Interviewer: The target is a PadR family transcriptional regulator from Streptomyces: MTLPTITVLDVLANSAGENIHGLEICSRAHLGTGTVYPMLSRLEKAGLVSARWEDDQTWQEAANEEWRPRRRYYEITGAGKVALTESQQKPKFRARTAQAEDV

The starting binder is an antibody Fv, numbered sequentially along each chain: VH: QVQLQQSGPRLVRPSQTLSLTCAISGDSVTNSKYNWNWIRQSPSRGLEWLGYTRYYRSWKNDYAVSVKSRITVNPDTSRNQFTLQLNSVTPEDTALYYCARETLQAAVDYWGQGTLVTVSS VL: QSALTQPASVSGSPGQSITISCTGTSSDILAGRYVSWYQQHPDKAPKVLLYYIDLRASGVSSRFSGSKSGNTASLTISGLQAEDQADYHCSSWHKNLGLVFGGGTKLTVL

The two are predicted to dock like this:
């Protein structure tokens, strides 16, 4: 995985329990929409990220007094968390060697 | 297949009321997933949103500030239609009028065929 | 006087890529908001191409893509074809203005 991809997965992993949308991901990752949205599409196809529209009932209640567009939220999947952990451990061989020298 | 069919007069005199009707097939005017819009187009102003009607628990309307004092958009559930009424028209209201369906993502996905309305003496 | 500004015209040759910009006249028009794009051929109603910045409407070619940075959105058309010759409109939603449309851009395919 590329560093921008790892960054986006990390943003999503740190957003667990939040409703986070694509523009917020761009802001937190310091990446443009031209990079993040195609990446989110690829990650979704790979099963590492899921996307959902705001729940209809939740949206209807929120929009009842003052209309606004429905939001699209993104989440990291279990497979995505595994992929993120493995990518953050890519220097694990070198890191383990350094730790062994310290102990 | 969703289709929007417009009807109404093409010539209106100044100070009169412009009235247009939009008949919906393949969907319902009460479908809470959509806003039922009127949008007009002229060479000088391009595409201009006028307003919508929407059903969720009750009928709700929202109108563009530029026409808010003169506009009404009304649903007709028995005929599965919605209407535009624009009062006190002037030649500046001359335009091609569209009815249109707007999704929950603010995308206008189905448009009527358009009605060119001329406001002239 | 639209709150969204587009170039009046752009041109390109078959097979090339072009980009059409859409900029808010103030920073609160597009910054943090979603944009839609419409294609309009002569004497036809507009047809939605993209919504939510870059999601393609059903049946729309992957040659059409969208992006946004701050207060400016872009439509990119790759592999230009003769049938792409049309007017293109951007649109956004604003709580005080409702649906807002850009002035439109005429694309000529040379």
């Amino acid at each position: 995985m590329t560093l921008p991809t790892i960054t986006v997965l990390d943003v999503l992993a740190n957003s667990a329990g939040e409703n986070i949308h694509g523009l917020e991901i761009c802001s937190r990752a310091h990446l443009g929409t031209g990079t993040v949205y195609p990446m989110l599409s690829r990650l979704e196809k790979a099963g590492l990220v899921s996307a959902r529209w705001e729940d209809d009932q939740t949206w209807q209640e929120a929009a009842n007094e003052e209309w606004r567009p429905r939001r699209r939220y993104y989440e990291i999947t279990g497979a995505g968390k595994v992929a993120l952990t493995e990518s953050q451990q890519k220097p694990k061989f070198r890191a383990r060697t350094a730790q062994a020298e310290d102990v | 297949q969703v289709q929007l069919q417009q009807s109404g007069p093409r010539l209106v005199r100044p100070s009169q009321t412009l009235s247009l009707t939009c008949a919906i097939s393949g969907d319902s005017v009460t479908n809470s997933k959509y806003n039922w819009n009127w949008i007009r187009q002229s060479p000088s102003r391009g595409l201009e949103w006028l307003g919508y009607t929407r059903y969720y628990r009750s009928w709700k309307n929202d109108y563009a500030v530029s026409v808010k004092s003169r506009i009404t958009v009304n649903p007709d559930t028995s005929r599965n239609q919605f209407t535009l009424q624009l009062n006190s028209v002037t030649p500046e209201d001359t335009a091609l009028y569209y009815c249109a369906r707007e999704t929950l993502q603010a995308a206008v996905d189905y448009w009527g065929q358009g009605t060119l309305v001329t406001v002239s003496s | 006087q639209s709150a969204l500004t587009q170039p009046a015209s752009v041109s390109g040759s078959p097979g090339q890529s072009i980009t059409i910009s859409c900029t808010g006249t103030s920073s609160d028009i597009l910054a943090g908001r979603y944009v839609s794009w419409y294609q309009q051929h002569p004497d036809k109603a507009p047809k939605v191409l993209l919504y939510y910045i870059d999601l393609r409407a059903s049946g729309v070619s992957s040659r059409f893509s969208g992006s946004k940075s701050g207060n400016t959105a872009s439509l990119t058309i790759s592999g230009l074809q003769a049938e792409d010759q049309a007017d293109y409109h951007c649109s956004s939603w604003h709580k005080n203005l409702g649906l807002v449309f850009g002035g439109g851009t005429k694309l000529t395919v040379l």

Where do they meet?

Designer: The heavy chain faces a target helix bearing Trp59, Gln60 and Asn64, and the following loop, including Trp67 through Arg70. The light chain shares that loop and reaches the target's strand residues Trp53 and Arg72. All structures and binding effects here are computed, with no experimental test behind them.

Interviewer: Does the light Tyr34His candidate retain, exceed or fall short of the starting design's binding?

Designer: It is predicted to exceed it by far, and becomes the working design. In CDR-L1, tyrosine only grazes target His21, Leu23 and Tyr37. Histidine rests against target Trp53 and Pro69 and hydrogen-bonds to the Arg70 backbone, while light Arg33 picks up target Tyr37. The smaller polar ring seems to fit better, despite a few lost contacts elsewhere.

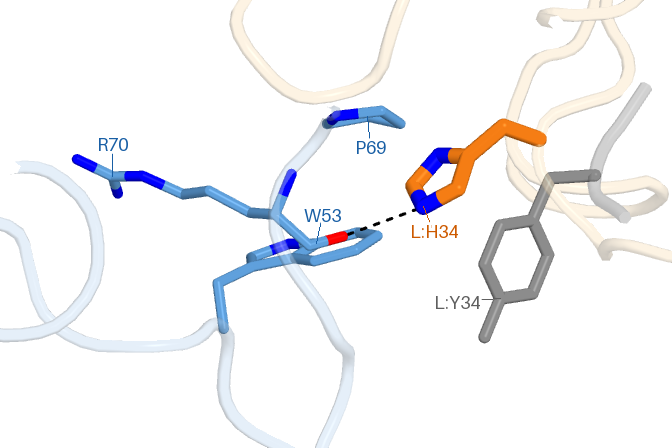
Light Tyr34His, with the old binder laid onto the new pose, shows the old side chain in gray, the new in orange, and target Trp53, Pro69 and Arg70 in blue. Dashes in these pictures mark polar contacts in a single prediction; the description keeps to bonds found in a majority of the models.

Interviewer: If heavy Leu104Ile goes in, is the complex more or less stable?

Designer: Less stable, by prediction, so leucine stays. This CDR-H3 residue lies against target Trp59, Trp67 and Arg70, and shares a backbone hydrogen bond with Arg70. Isoleucine keeps all but the Trp67 contact, perhaps because it branches closer to the backbone.

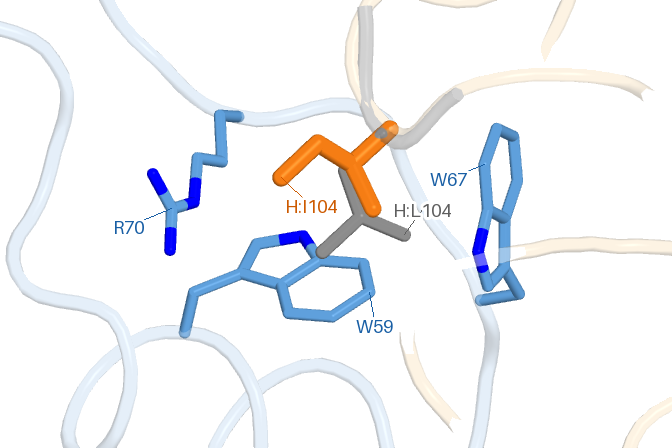
Heavy Leu104Ile is shown with target Trp59, Trp67 and Arg70.

Interviewer: Does heavy Asn35Leu enhance affinity over the working design?

Designer: No, predicted affinity is greatly diminished, and the swap is dropped. Asparagine in CDR-H1 sits against target Trp67. With leucine, the binder cannot be placed reliably, so there are no new contacts to explain the loss.

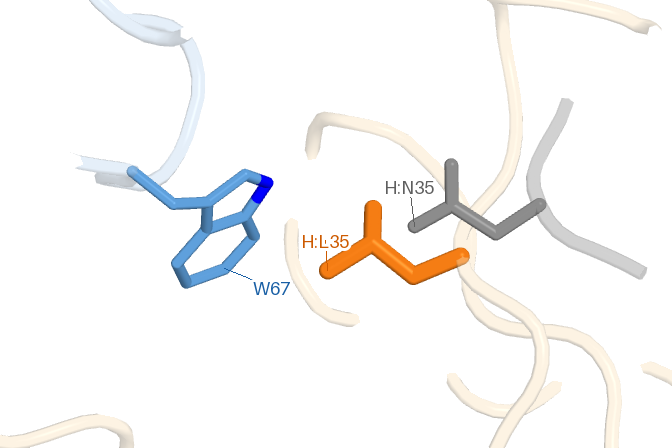
Heavy Asn35Leu is shown with target Trp67.

Interviewer: Does heavy Tyr56Leu make the association less stable?

Designer: No, the modelled association becomes more stable, and the swap joins the working design. This CDR-H2 tyrosine touches only target Gln60, whereas leucine spreads along the helix over Trp59, Gln60 and Asn64. Heavy Arg54 trades its contacts with target Trp59 and Gln60 for hydrogen bonds to the Ala63 and Asn64 backbone. The loop plausibly settles better without the large ring.

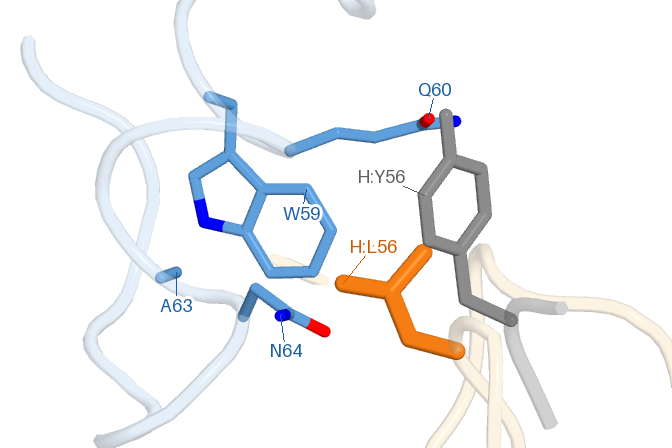
Heavy Tyr56Leu is shown with target Trp59, Gln60, Ala63 and Asn64.

Interviewer: What does heavy Leu104Tyr do to the interaction?

Designer: It sharply loosens the predicted interaction and is not kept. Tyrosine holds the backbone bond and adds another hydrogen bond to target Arg70, but loses Trp67. Light His34 also comes away from target Trp53. I infer that the ring's bulk costs more than the new bond repays.

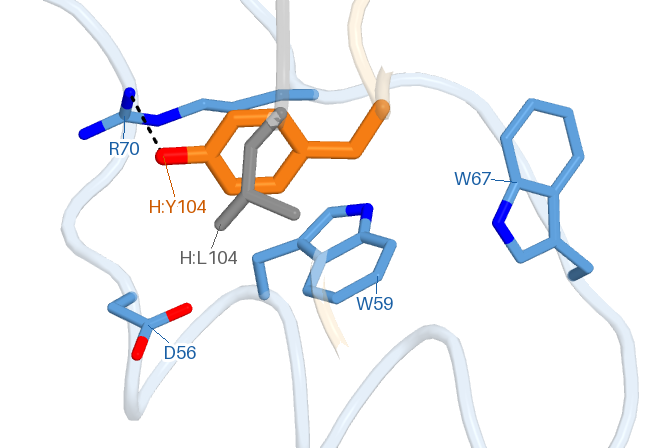
Heavy Leu104Tyr is shown with target Asp56, Trp59, Trp67 and Arg70.

Interviewer: Would the antibody bind better or worse after heavy Leu56Ser?

Designer: Neither, binding is expected to be similar, so leucine remains. Serine replaces packing along the target helix with hydrogen bonds to Gln60 and Asn64, while heavy Lys60 loses its bond to the target's Asn64 backbone. Polar and nonpolar contacts appear to serve about equally here.

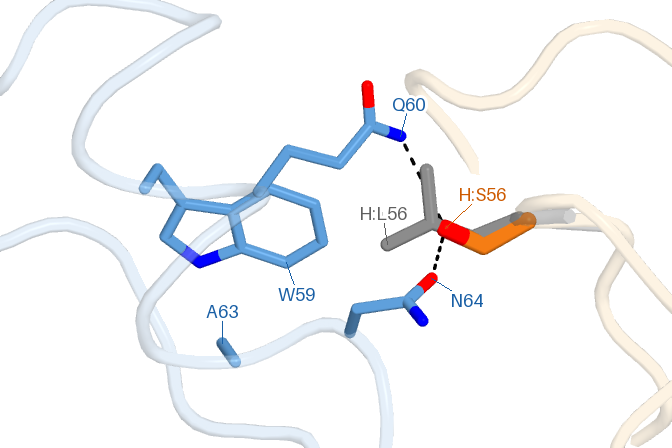
Heavy Leu56Ser is shown with target Trp59, Gln60, Ala63 and Asn64.

Interviewer: Does the heavy Asn35Tyr candidate match, exceed or fall short of the working design?

Designer: Its predicted binding falls far short, and asparagine stays. The small amide rests on target Trp67, but tyrosine yields no trustworthy arrangement of the complex. Crowding is possible, though I have no contacts to confirm it.

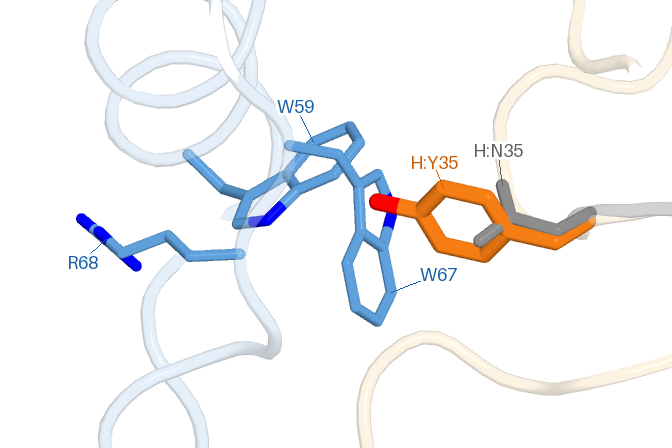
Heavy Asn35Tyr is laid onto the earlier design's pose, beside target Trp59, Trp67 and Arg68.

Interviewer: With heavy Leu104His, would the complex be more or less stable?

Designer: Much less stable in the prediction, so the swap is set aside. Histidine keeps target Trp59 and Arg70 but loses Trp67, and the binder shifts. Heavy Arg54 and Lys60 each lose a hydrogen bond to the target helix, and light Arg33 leaves target Tyr37. Again, a ring seems hard to accommodate here.

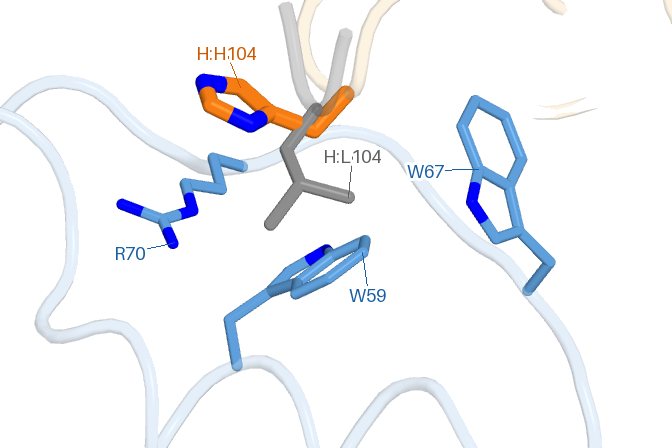
Heavy Leu104His is shown with target Trp59, Trp67 and Arg70.

Interviewer: Does the heavy Leu104Val candidate show enhanced affinity?

Designer: No, computed affinity is diminished, and the working design stands. Like isoleucine, valine preserves the contacts with target Trp59 and Arg70 and gives up Trp67. Contacts along the helix are both gained and lost. The likely trouble is that valine surrenders packing and offers no new bond of its own.

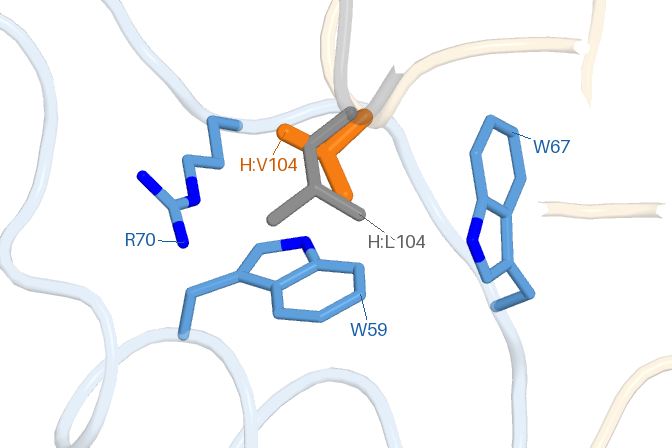
Heavy Leu104Val is shown with target Trp59, Trp67 and Arg70.

Interviewer: Does heavy Ala106Tyr destabilize the association?

Designer: Yes, it is predicted to become far less stable, so alanine stays. This CDR-H3 methyl group only brushes target Trp67 and Pro69 in the working design. With tyrosine, the binder's placement is uncertain, leaving the cause open. Sparse contact need not mean there is room for a ring.

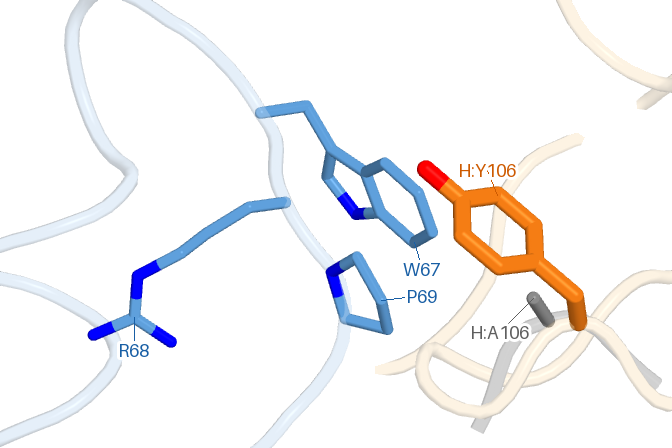
Heavy Ala106Tyr is laid onto the earlier design's pose, beside target Trp67, Arg68 and Pro69.

Interviewer: How does heavy Leu104Ser affect the interaction?

Designer: It tightens the modelled interaction and enters the working design. Serine also loses target Trp67, but keeps the Trp59 and Arg70 packing and the backbone bond, and adds a second hydrogen bond to Arg70. Tyrosine makes an extra bond too, so the advantage probably lies in bonding without bulk. Elsewhere, heavy Ser32 gains a hydrogen bond to target Gln60 and packing on the helix grows, although heavy Arg54 and Lys60 each lose a bond to its backbone.

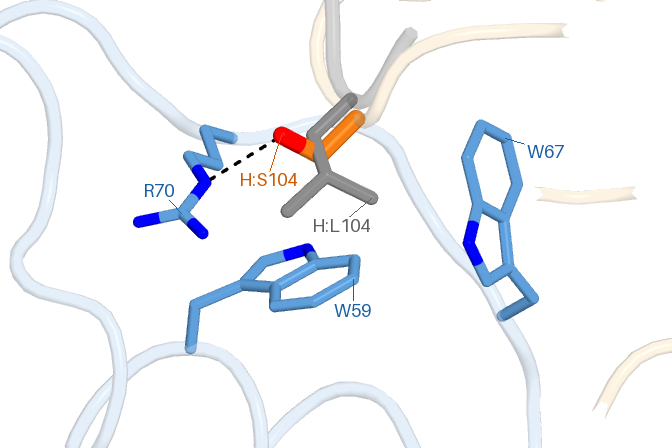
Heavy Leu104Ser is shown with target Trp59, Trp67 and Arg70.

Interviewer: Is binding better or worse after light Tyr52Met?

Designer: Far worse, the prediction suggests, so tyrosine is retained. Its ring in CDR-L2 lies against both target Trp53 and Arg72, while methionine reaches only Trp53. Light His34 also loses target Trp53, though light Tyr51 gains it. A flat aromatic face likely suits this tryptophan and arginine pair better than a flexible chain does.

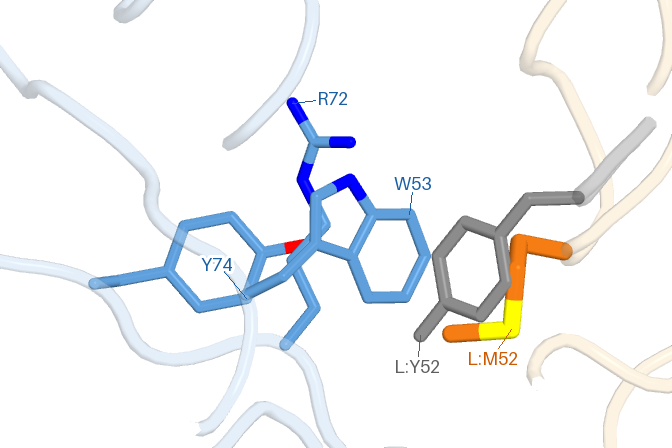
Light Tyr52Met is shown with target Trp53, Arg72 and Tyr74.

Interviewer: Does heavy Ser32Ile retain, exceed or fall short of the working design's binding?

Designer: It is expected to retain it, and with no clear gain, serine stays. This CDR-H1 position exchanges a hydrogen bond to target Gln60 for packing against the same residue. Other contacts are unchanged, so it looks like an even trade.

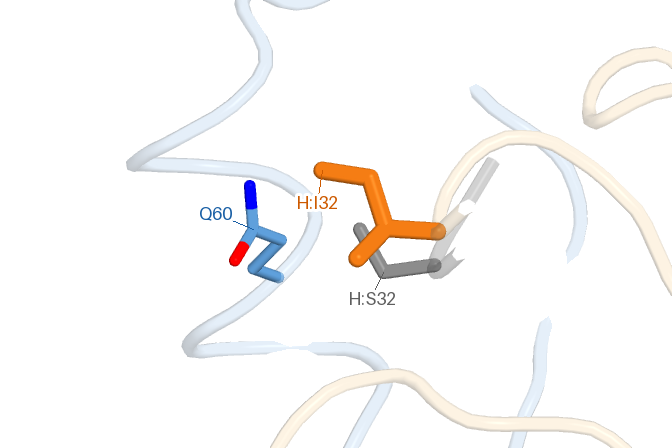
Heavy Ser32Ile is shown with target Gln60.

Interviewer: If heavy Asn35Met goes in, does the complex gain or lose stability?

Designer: It loses a great deal of predicted stability, and the swap is left out. In the current working design, asparagine both touches target Trp67 and hydrogen-bonds to it. Methionine keeps only the packing, and heavy Leu56 loses target Trp59 and Ala63. Together with the leucine and tyrosine candidates, this suggests heavy position 35 needs a compact polar group.

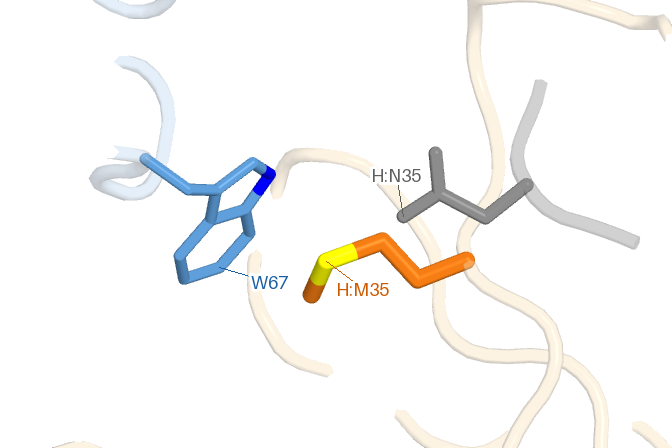
Heavy Asn35Met is shown with target Trp67.

Interviewer: Is affinity enhanced by light Trp93Glu?

Designer: No, modelled affinity drops steeply, so tryptophan remains. Its broad ring in CDR-L3 covers target Trp67, Arg68 and Pro69. Glutamate touches only Trp67 and forms no salt bridge with Arg68, while light His34 loses target Trp53 and Pro69. This loop apparently rewards a wide packing surface more than an opposite charge.

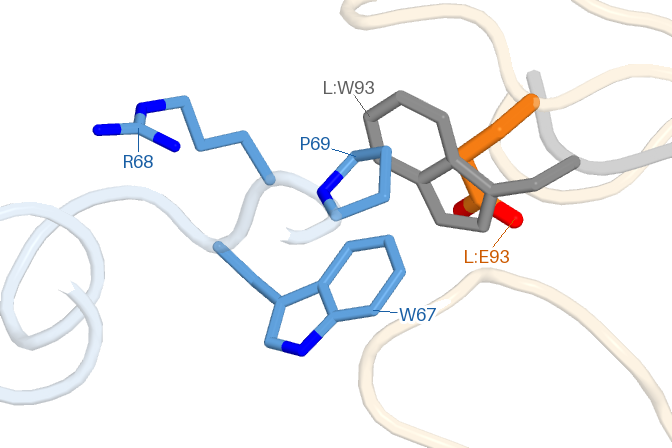
Light Trp93Glu is shown with target Trp67, Arg68 and Pro69.

Interviewer: Which candidate comes out best overall?

Designer: The one combining light Tyr34His, heavy Tyr56Leu and heavy Leu104Ser. It is predicted to bind far better than the start, with a confidently modelled interface. Its sequence is: VH: QVQLQQSGPRLVRPSQTLSLTCAISGDSVTNSKYNWNWIRQSPSRGLEWLGYTRYLRSWKNDYAVSVKSRITVNPDTSRNQFTLQLNSVTPEDTALYYCARETSQAAVDYWGQGTLVTVSS VL: QSALTQPASVSGSPGQSITISCTGTSSDILAGRHVSWYQQHPDKAPKVLLYYIDLRASGVSSRFSGSKSGNTASLTISGLQAEDQADYHCSSWHKNLGLVFGGGTKLTVL

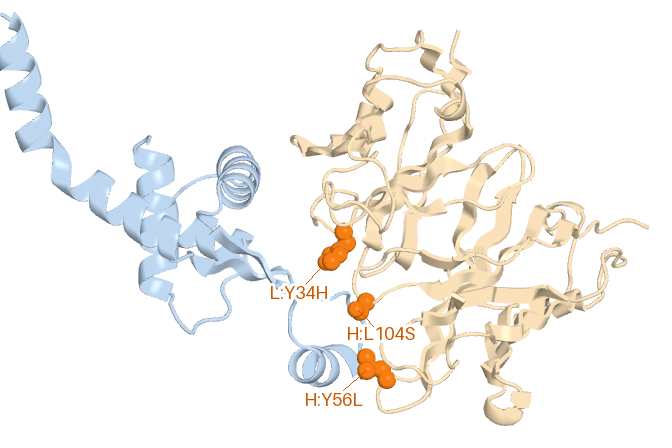
The whole final complex shows the target in pale blue and the binder in pale orange, with light His34, heavy Leu56 and heavy Ser104 as orange spheres.

Interviewer: So what does this target want from a binder?

Designer: The predictions favor a close fit around the target loop from Trp67 to Arg70. Light Trp93 supplies broad aromatic cover, while heavy Asn35 hydrogen-bonds to target Trp67, and heavy Ser104 and light His34 bond to target Arg70. Beside the loop, they favor an aromatic ring at light 52 against target Trp53 and Arg72.

The helix appears more tolerant. Leucine or serine serves at heavy 56, where tyrosine does less well, and serine or isoleucine serves at heavy 32.

The predictions argue against rings or beta-branched hydrophobic residues at heavy 104, larger and less polar residues at heavy 35, and tyrosine at light 34 or in place of the small heavy Ala106. They also disfavor giving up the aromatic faces of light Tyr52 and light Trp93.